The target is a bacterial protein containing a polymerase beta nucleotidyltransferase domain, and the sequence here may be just one domain of it. The site spans helices, strands and loops, mixing acidic side chains with hydrophobic and aromatic ones. Facing it is a 71-residue helical minibinder.

Target sequence: MQIIADTLRPYAKKITTIGLFGSRATGTYRENSDIDLVLYGTLDENDVDHLHTLFEESSLPVKVDVMAYHLIDYPPLKAHVTAVMRPLFSKGNDFDPL

Starting binder: PNLGTMAGLRRAIEELMRRRDEVAVGRSSEMRLRAWKLLFRMEVAYKRRDIRAAASLARETQAELRRVAAQ

Structure prediction before any mutation:
Amino acid sequence: MQIIADTLRPYAKKITTIGLFGSRATGTYRENSDIDLVLYGTLDENDVDHLHTLFEESSLPVKVDVMAYHLIDYPPLKAHVTAVMRPLFSKGNDFDPL
Amino acid sequence: PNLGTMAGLRRAIEELMRRRDEVAVGRSSEMRLRAWKLLFRMEVAYKRRDIRAAASLARETQAELRRVAAQ
Repeated sequence: MQIIADTLRPYAKKITTIGLFGSRATGTYRENSDIDLVLYGTLDENDVDHLHTLFEESSLPVKVDVMAYHLIDYPPLKAHVTAVMRPLFSKGNDFDPL
Repeated sequence: PNLGTMAGLRRAIEELMRRRDEVAVGRSSEMRLRAWKLLFRMEVAYKRRDIRAAASLARETQAELRRVAAQ
């Protein structure tokens, strides 16, 4: 969790909630499964792309996939995320900008 | 479509969106999730005008939709 929070820190002011979805949220994951993150807030497409790069360059041994909730246009995907999302951090915890 | 141009990529996105909707019946959201994530990333790359990234994601999305359809 610390590496995820550290990687996201440059965007802390644009993120209100960090959540898990996919197999790690539903409990069907393996040790090497992707980490699927959904970020609530005001991130734009450039921010999302930059975060993918930052995670690729991080020391995490698994792939991290990043989505910005408000950029999801496909209703079945949005519904899936809403149904299974598990919050990791919310506003007012240790994710405030430095 | 010509994946080397913005116009060709837009047509590819529209085609992949139709295919995504077509492979919905009888399939769980878990089976389709990877294709959904890939198309999200492709749309992000397209909006950023990153032609090479969008083209690569288009090919990967197409392959994933074929895999889902074959199940």

Nothing is measured in a lab: structures and outcomes alike are computed. Every mutation is in the binder, and each variant builds on the running best, initially the starting design.

Would you keep p.Lys37Phe/p.Phe40Tyr or drop it? On the binder's second helix, Lys37 rests against target Phe21 and forms salt bridges with target Asp36 and Asp65, while Phe40 nestles among target Met67, Leu71 and Ile72.

Prediction: Drop it; modelled binding suffers badly. No reliable complex emerges. Losing the positive charge beside two aspartates is a plausible cause, though the added hydroxyl at position 40 may contribute.

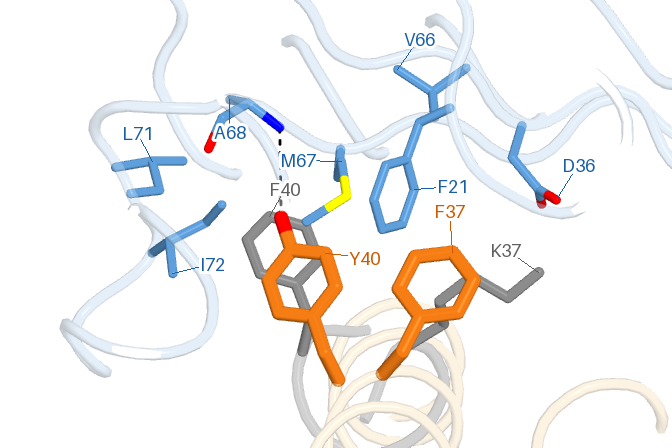
The mutations p.Lys37Phe/p.Phe40Tyr, with old side chains in gray, new ones in orange, and target residues including Phe21, Asp36, Met67 and Ile72 in blue. Each close-up shows one of several predicted models, with close polar atoms joined by dashes; the discussion ignores those that don't recur across predictions.

Is p.Arg34Gly predicted to bind more strongly than the running best, or more weakly? Arg34, on the second helix, makes no consistent contact with the target.

Prediction: More strongly, and it becomes the running best. Glycine makes no consistent contact either, and binder Arg41 loses its packing against target His52. The contacts don't explain the gain.

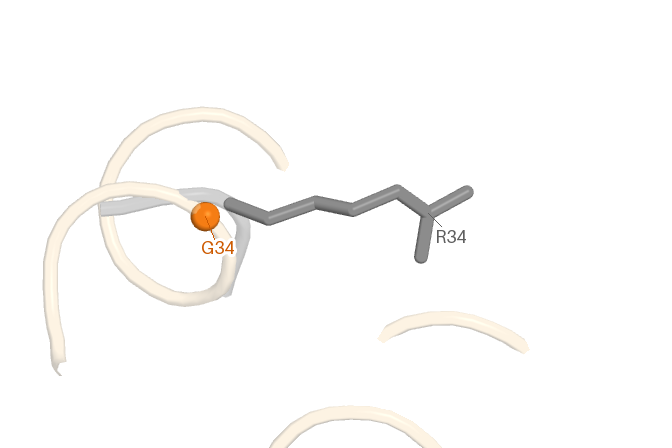
The mutation p.Arg34Gly, with no target residue near enough to draw.

How does p.Arg20His/p.Lys47Leu stack up against the running best? Arg20, on the first helix, leans on target Tyr74, and Lys47, on the second, forms a salt bridge with target Glu45.

Prediction: Far behind it. The binder no longer has a dependable placement. Leucine cannot pair with an acid and histidine lacks arginine's reach, so either could be responsible.

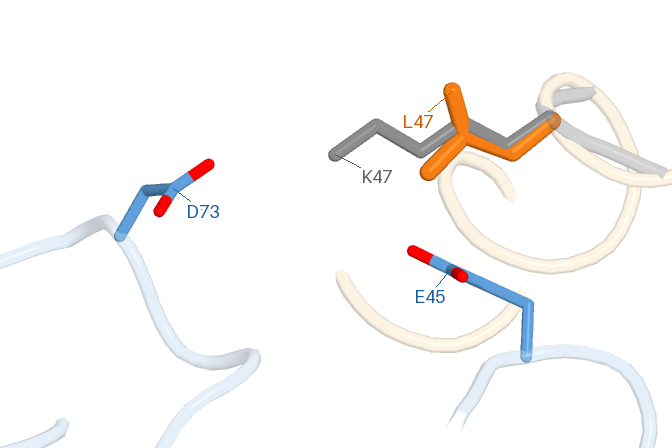
The mutation p.Lys47Leu, laid onto the earlier design's pose near target Glu45 and Asp73.

Would you keep or drop p.Met17Lys/p.Val44Ile? Met17, on the first helix, has no regular target partner, while Val44, on the second, touches target Glu45.

Prediction: Keep it; computed binding improves, and both mutations carry forward. Lys17 forms a salt bridge with target Asp73, and Ile44 still touches target Glu45, though binder Lys47 loses its bridge to that glutamate. The new charge pair or the larger hydrophobic side chain may help.

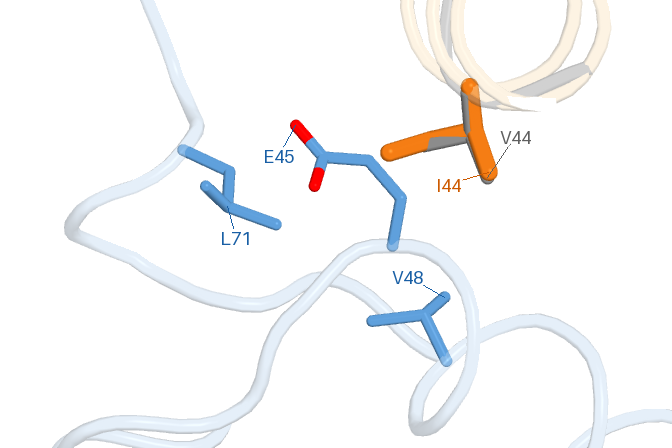
The mutation p.Val44Ile beside target Glu45, Val48 and Leu71.

Which better describes p.Trp36Asp: a stronger predicted binder than the running best, or a weaker one? Trp36, on the second helix, spreads across target Tyr74, Pro76, Leu77 and His80.

Prediction: A much weaker one. Of those partners, Asp36 keeps only Tyr74, adding a hydrogen bond to it. Other contacts shift: binder Ser29 and Glu30 gain hydrogen bonds, while binder Arg20 and Asp21 lose their hold on target Tyr74. A small, charged group probably cannot replace the indole's broad surface.

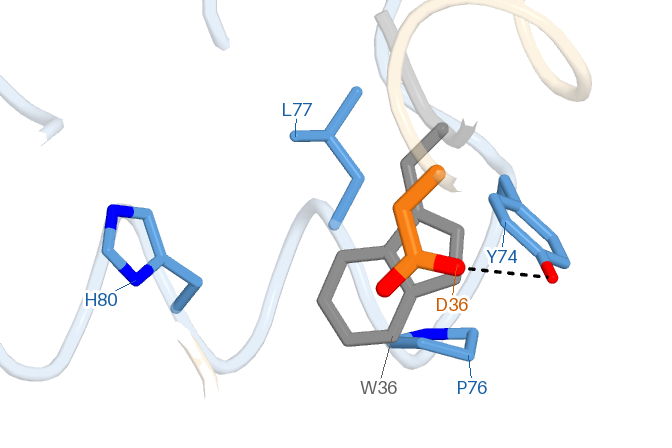
The mutation p.Trp36Asp among target Tyr74, Pro76, Leu77 and His80.

Where does p.Asp21Gly/p.Arg48Lys stand against the running best? Asp21, on the first helix, hydrogen-bonds to target Tyr74. Arg48, on the second, meets the target through packing with Glu45, a hydrogen bond to Asn46 and a salt bridge with Asp49.

Prediction: Far behind. Gly21 only grazes target Tyr74, and Lys48 retains just target Asp49, although binder Lys47 regains its salt bridge. Keeping the charge at position 48 does not keep all its contacts, and glycine may also loosen the first helix.

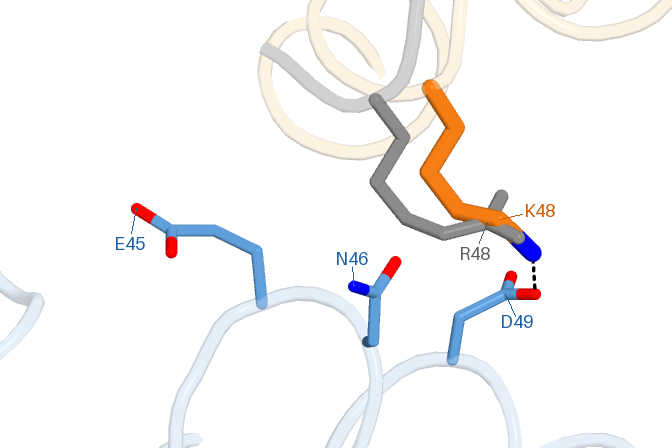
The mutation p.Arg48Lys opposite target Glu45, Asn46 and Asp49.

Is p.Ser29Pro/p.Arg48Met one to keep or to drop? Ser29, early in the second helix, touches target His80, and Arg48 engages target Glu45, Asn46 and Asp49.

Prediction: Keep it; modelled binding improves, making this the running best. Pro29 stays against target His80, and Met48 lies along all of arginine's former partners without the polar bonds. Binder Ile44 now reaches target Val48 and Asp49, and binder Arg41 pairs with target Glu56. The helix may seat better, perhaps through methionine's packing or proline steadying its first turn.

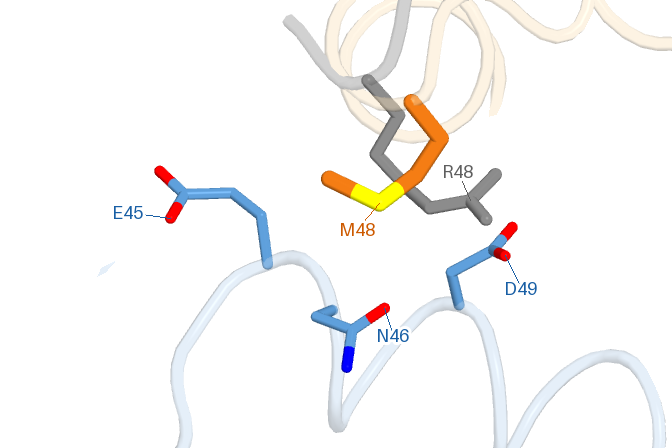
The mutation p.Arg48Met alongside target Glu45, Asn46 and Asp49.

Should we expect stronger or weaker binding from p.Trp36Phe/p.Lys37Ile? Trp36 covers target Tyr74, Pro76, Leu77 and His80. Lys37 touches target Phe21 and now pairs with target Asp34, Asp36 and Asp65.

Prediction: Much weaker than the running best. No convincing bound arrangement appears. Shrinking the ring and removing the charge probably undermine neighboring anchors, but this pair cannot separate their costs.

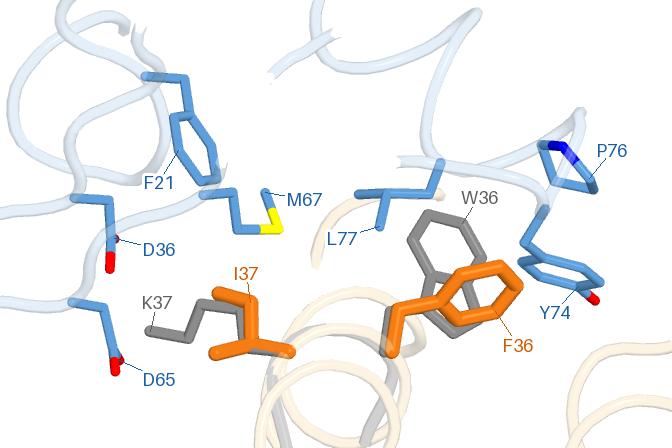
The mutations p.Trp36Phe/p.Lys37Ile, overlaid on the earlier design's pose near target Phe21, Asp36, Asp65, Tyr74 and Leu77.

How does p.Phe40Leu/p.Arg41Leu compare with the running best? Phe40 sits against target Met67, Leu71 and Ile72. Its neighbor Arg41 touches target His52 and bridges to target Glu56 and Asp65, with the like charge of target Lys63 nearby.

Prediction: Far behind it. How the variant would dock is uncertain. Leucine offers neither a flat ring nor a charge, so both packing and electrostatic attraction may suffer.

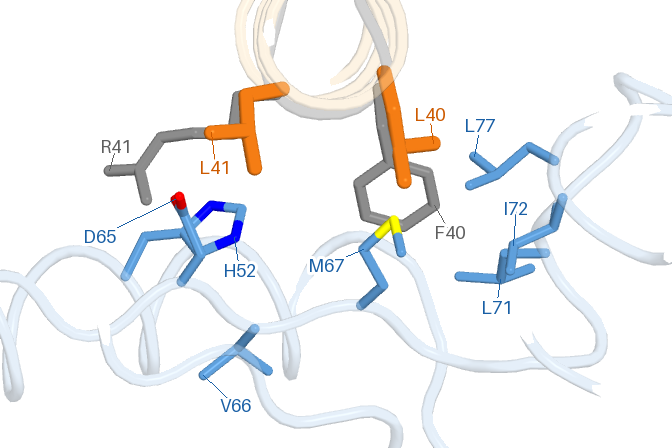
The mutations p.Phe40Leu/p.Arg41Leu, placed on the earlier design's pose near target His52, Asp65, Met67 and Ile72.

Would you hold on to p.Glu30Thr or drop it? Glu30, early in the second helix, only brushes target His80.

Prediction: Drop it; computed binding suffers. Thr30 is just as marginal, but binder Lys37, Arg41 and Ile44 lose their links to target Asp34, Glu56 and Val48, respectively. Binder Glu43 also comes near the similarly charged target Asp73. The cost seems indirect, perhaps a shift in how the helix sits.

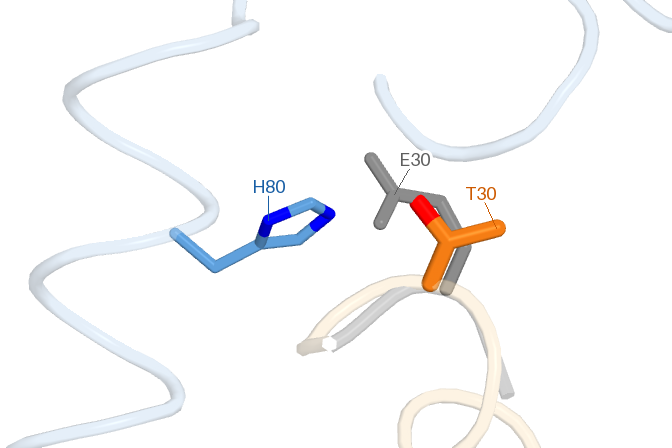
The mutation p.Glu30Thr near target His80.

Does p.Arg32Asn/p.Lys37Asp make a stronger or a weaker predicted binder? Arg32, on the second helix, hydrogen-bonds to target Tyr74, and Lys37 pairs with target Asp34, Asp36 and Asp65.

Prediction: A far weaker one than the running best. There is no trustworthy complex to inspect. An acid facing an aspartate cluster is likely repelled, and the shorter asparagine may add to the loss.

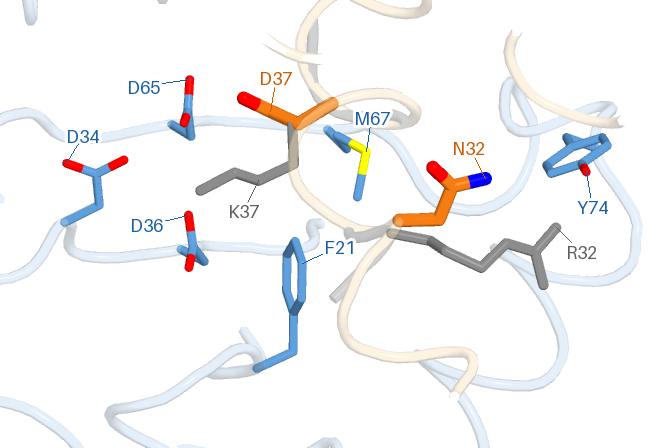
The mutations p.Arg32Asn/p.Lys37Asp, superimposed on the earlier design's pose near target Asp34, Asp36, Asp65 and Tyr74.

How does p.Arg20Ile/p.Ile44Val measure up to the running best? Arg20 lies against target Tyr74, and Ile44 against target Glu45, Val48 and Asp49.

Prediction: A long way behind. Ile20 hardly reaches target Tyr74, and Val44 keeps only target Glu45. Binder Lys17 and Leu39 pick up contacts with the tyrosine, but binder Arg32, Leu33 and Arg41 each lose an interaction. Both mutations shorten a side chain, which suggests that reach matters at one or both positions.

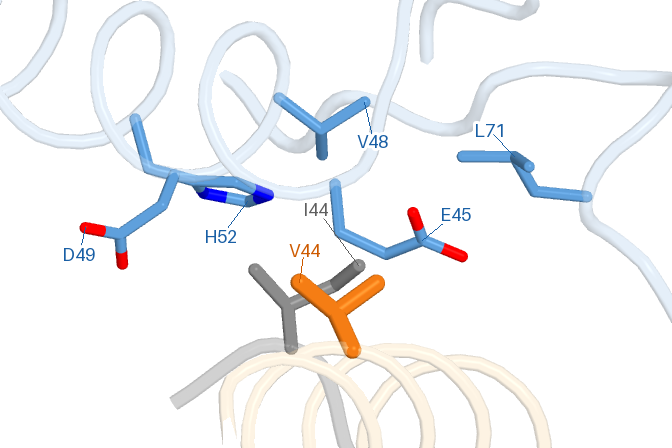
The mutation p.Ile44Val with target Glu45, Val48, Asp49, His52 and Leu71.

Would you keep or drop p.Trp36Phe on its own? The tryptophan contacts target Tyr74, Pro76, Leu77 and His80.

Prediction: Drop it; modelled binding falls sharply. Phe36 holds target Tyr74 and Leu77 but misses the others. Binder Arg32 also loses its hydrogen bond, and binder Leu33 leaves target His80. Together with the aspartate result, this suggests that the patch needs tryptophan's full breadth.

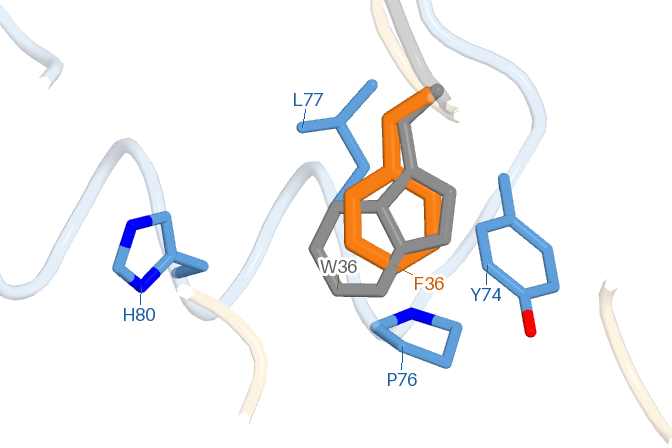
The mutation p.Trp36Phe against target Tyr74, Pro76, Leu77 and His80.

Is p.Glu30Lys/p.Arg32Tyr expected to bind more strongly or more weakly than the running best? Glu30 skims target His80, while Arg32 donates a hydrogen bond to target Tyr74.

Prediction: Much more weakly. Lys30 scarcely meets target Thr28 and His80, and Tyr32 trades the hydrogen bond for packing. Binder Lys17 regains its bridge to target Asp73, but the acidic binder Glu43 also approaches that residue. Binder Trp36 and Ile44 lose target His80 and Val48, respectively, so these peripheral changes may disturb the central fit.

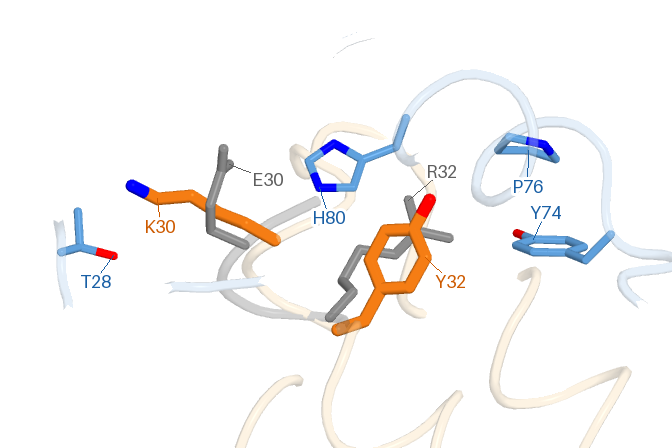
The mutations p.Glu30Lys/p.Arg32Tyr near target Thr28, Tyr74, Pro76 and His80.

Where does p.Phe40Tyr/p.Met48Phe land relative to the running best? Phe40 contacts target Met67, Leu71 and Ile72, and Met48 runs along target Glu45, Asn46 and Asp49.

Prediction: Far behind it. Tyr40 preserves the packing and adds a hydrogen bond to the backbone of target Ala68, while Phe48 loses target Glu45. Binder Glu43 and Asp50 end up near target Asp73 and Asp49, respectively. Repulsion between these acids, burial of the hydroxyl or the rigid ring at position 48 could outweigh the new bond.

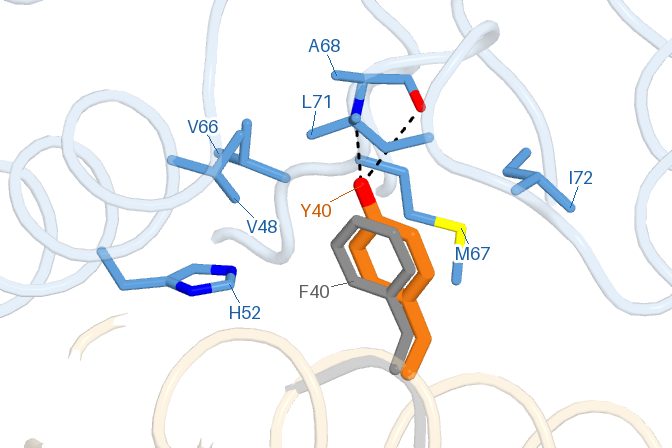
The mutation p.Phe40Tyr amid target residues including Met67, Ala68, Leu71 and Ile72.

Should p.Phe40His/p.Ile44Arg be kept or dropped? Phe40 occupies the target's Met67, Leu71 and Ile72 patch, and Ile44, a turn along, meets target Glu45, Val48 and Asp49.

Prediction: Dropped; computed binding declines. His40 loses target Leu71. Arg44 bridges to target Glu45 and hydrogen-bonds to the backbone of target Leu71, but leaves target Val48 and Asp49. Binder Lys37 and Arg41 also give up some of their charge pairing. The new polar bonds apparently do not repay these losses.

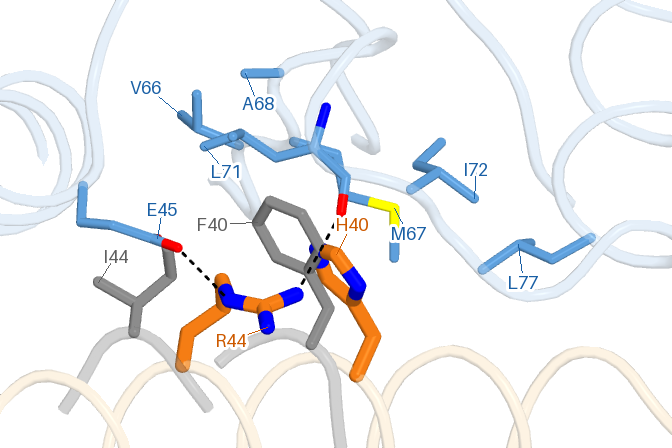
The mutations p.Phe40His/p.Ile44Arg beside target residues including Glu45, Met67, Leu71 and Ile72.

Which describes p.Phe40Asp: a stronger predicted binder than the running best, or a weaker one? The ring being replaced rests on target Met67, Leu71 and Ile72.

Prediction: A much weaker one. The binder finds no dependable position on the target. Aspartate probably leaves a gap and puts a charge among hydrophobic side chains, where it is costly to shed water.

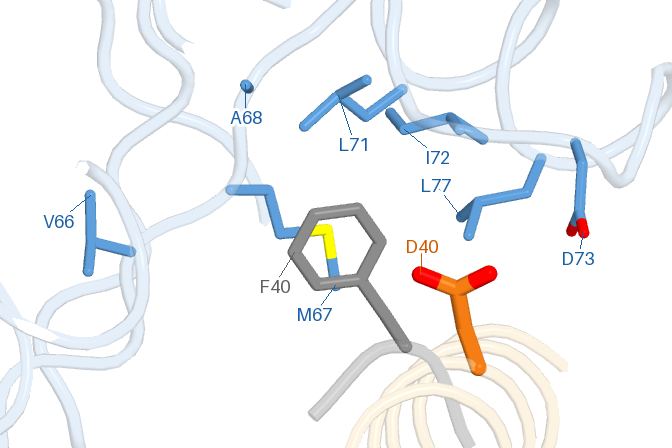
The mutation p.Phe40Asp with target residues including Met67, Leu71, Ile72 and Asp73.

The best design overall carries p.Met17Lys/p.Ser29Pro/p.Arg34Gly/p.Val44Ile/p.Arg48Met. It is predicted to bind far better than the starting design, with a confidently modelled interface.

Final binder: PNLGTMAGLRRAIEELKRRRDEVAVGRSPEMRLGAWKLLFRMEIAYKMRDIRAAASLARETQAELRRVAAQ

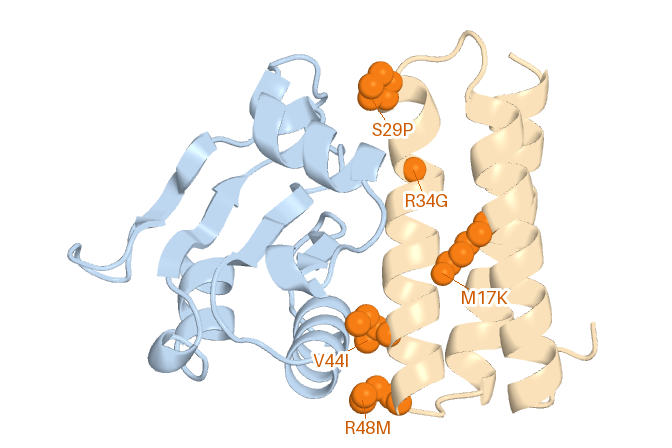
The whole final complex, with the target in pale blue, the binder in pale orange and side chains that differ from the start as orange spheres.

The predictions favor a helix that presents two aromatic anchors. Binder Trp36 covers target Tyr74, Pro76, Leu77 and His80, where even phenylalanine falls short. Binder Phe40 supplies a nonpolar ring for target Met67, Leu71 and Ile72. Beside them, the favored designs keep positive charges: Lys37 for the target's aspartate cluster, Arg41 for target Glu56 and Asp65, and Lys47 for target Glu45. The case for these charges is less direct, since each changes only alongside another mutation.

Around that core, the predictions lean toward binder Ile44 and Met48 as hydrophobic packing against the target's helix, binder Pro29 and Leu33 against target His80, and binder Arg20, Asp21 and Arg32 around target Tyr74. Binder Gly34 helps for no visible reason, and the salt bridge from binder Lys17 is absent from the final interface. The predictions argue against shrinking either aromatic anchor or making it polar, removing positive charges that face the target's acids, and assuming that an extra hydrogen bond will make up for lost packing.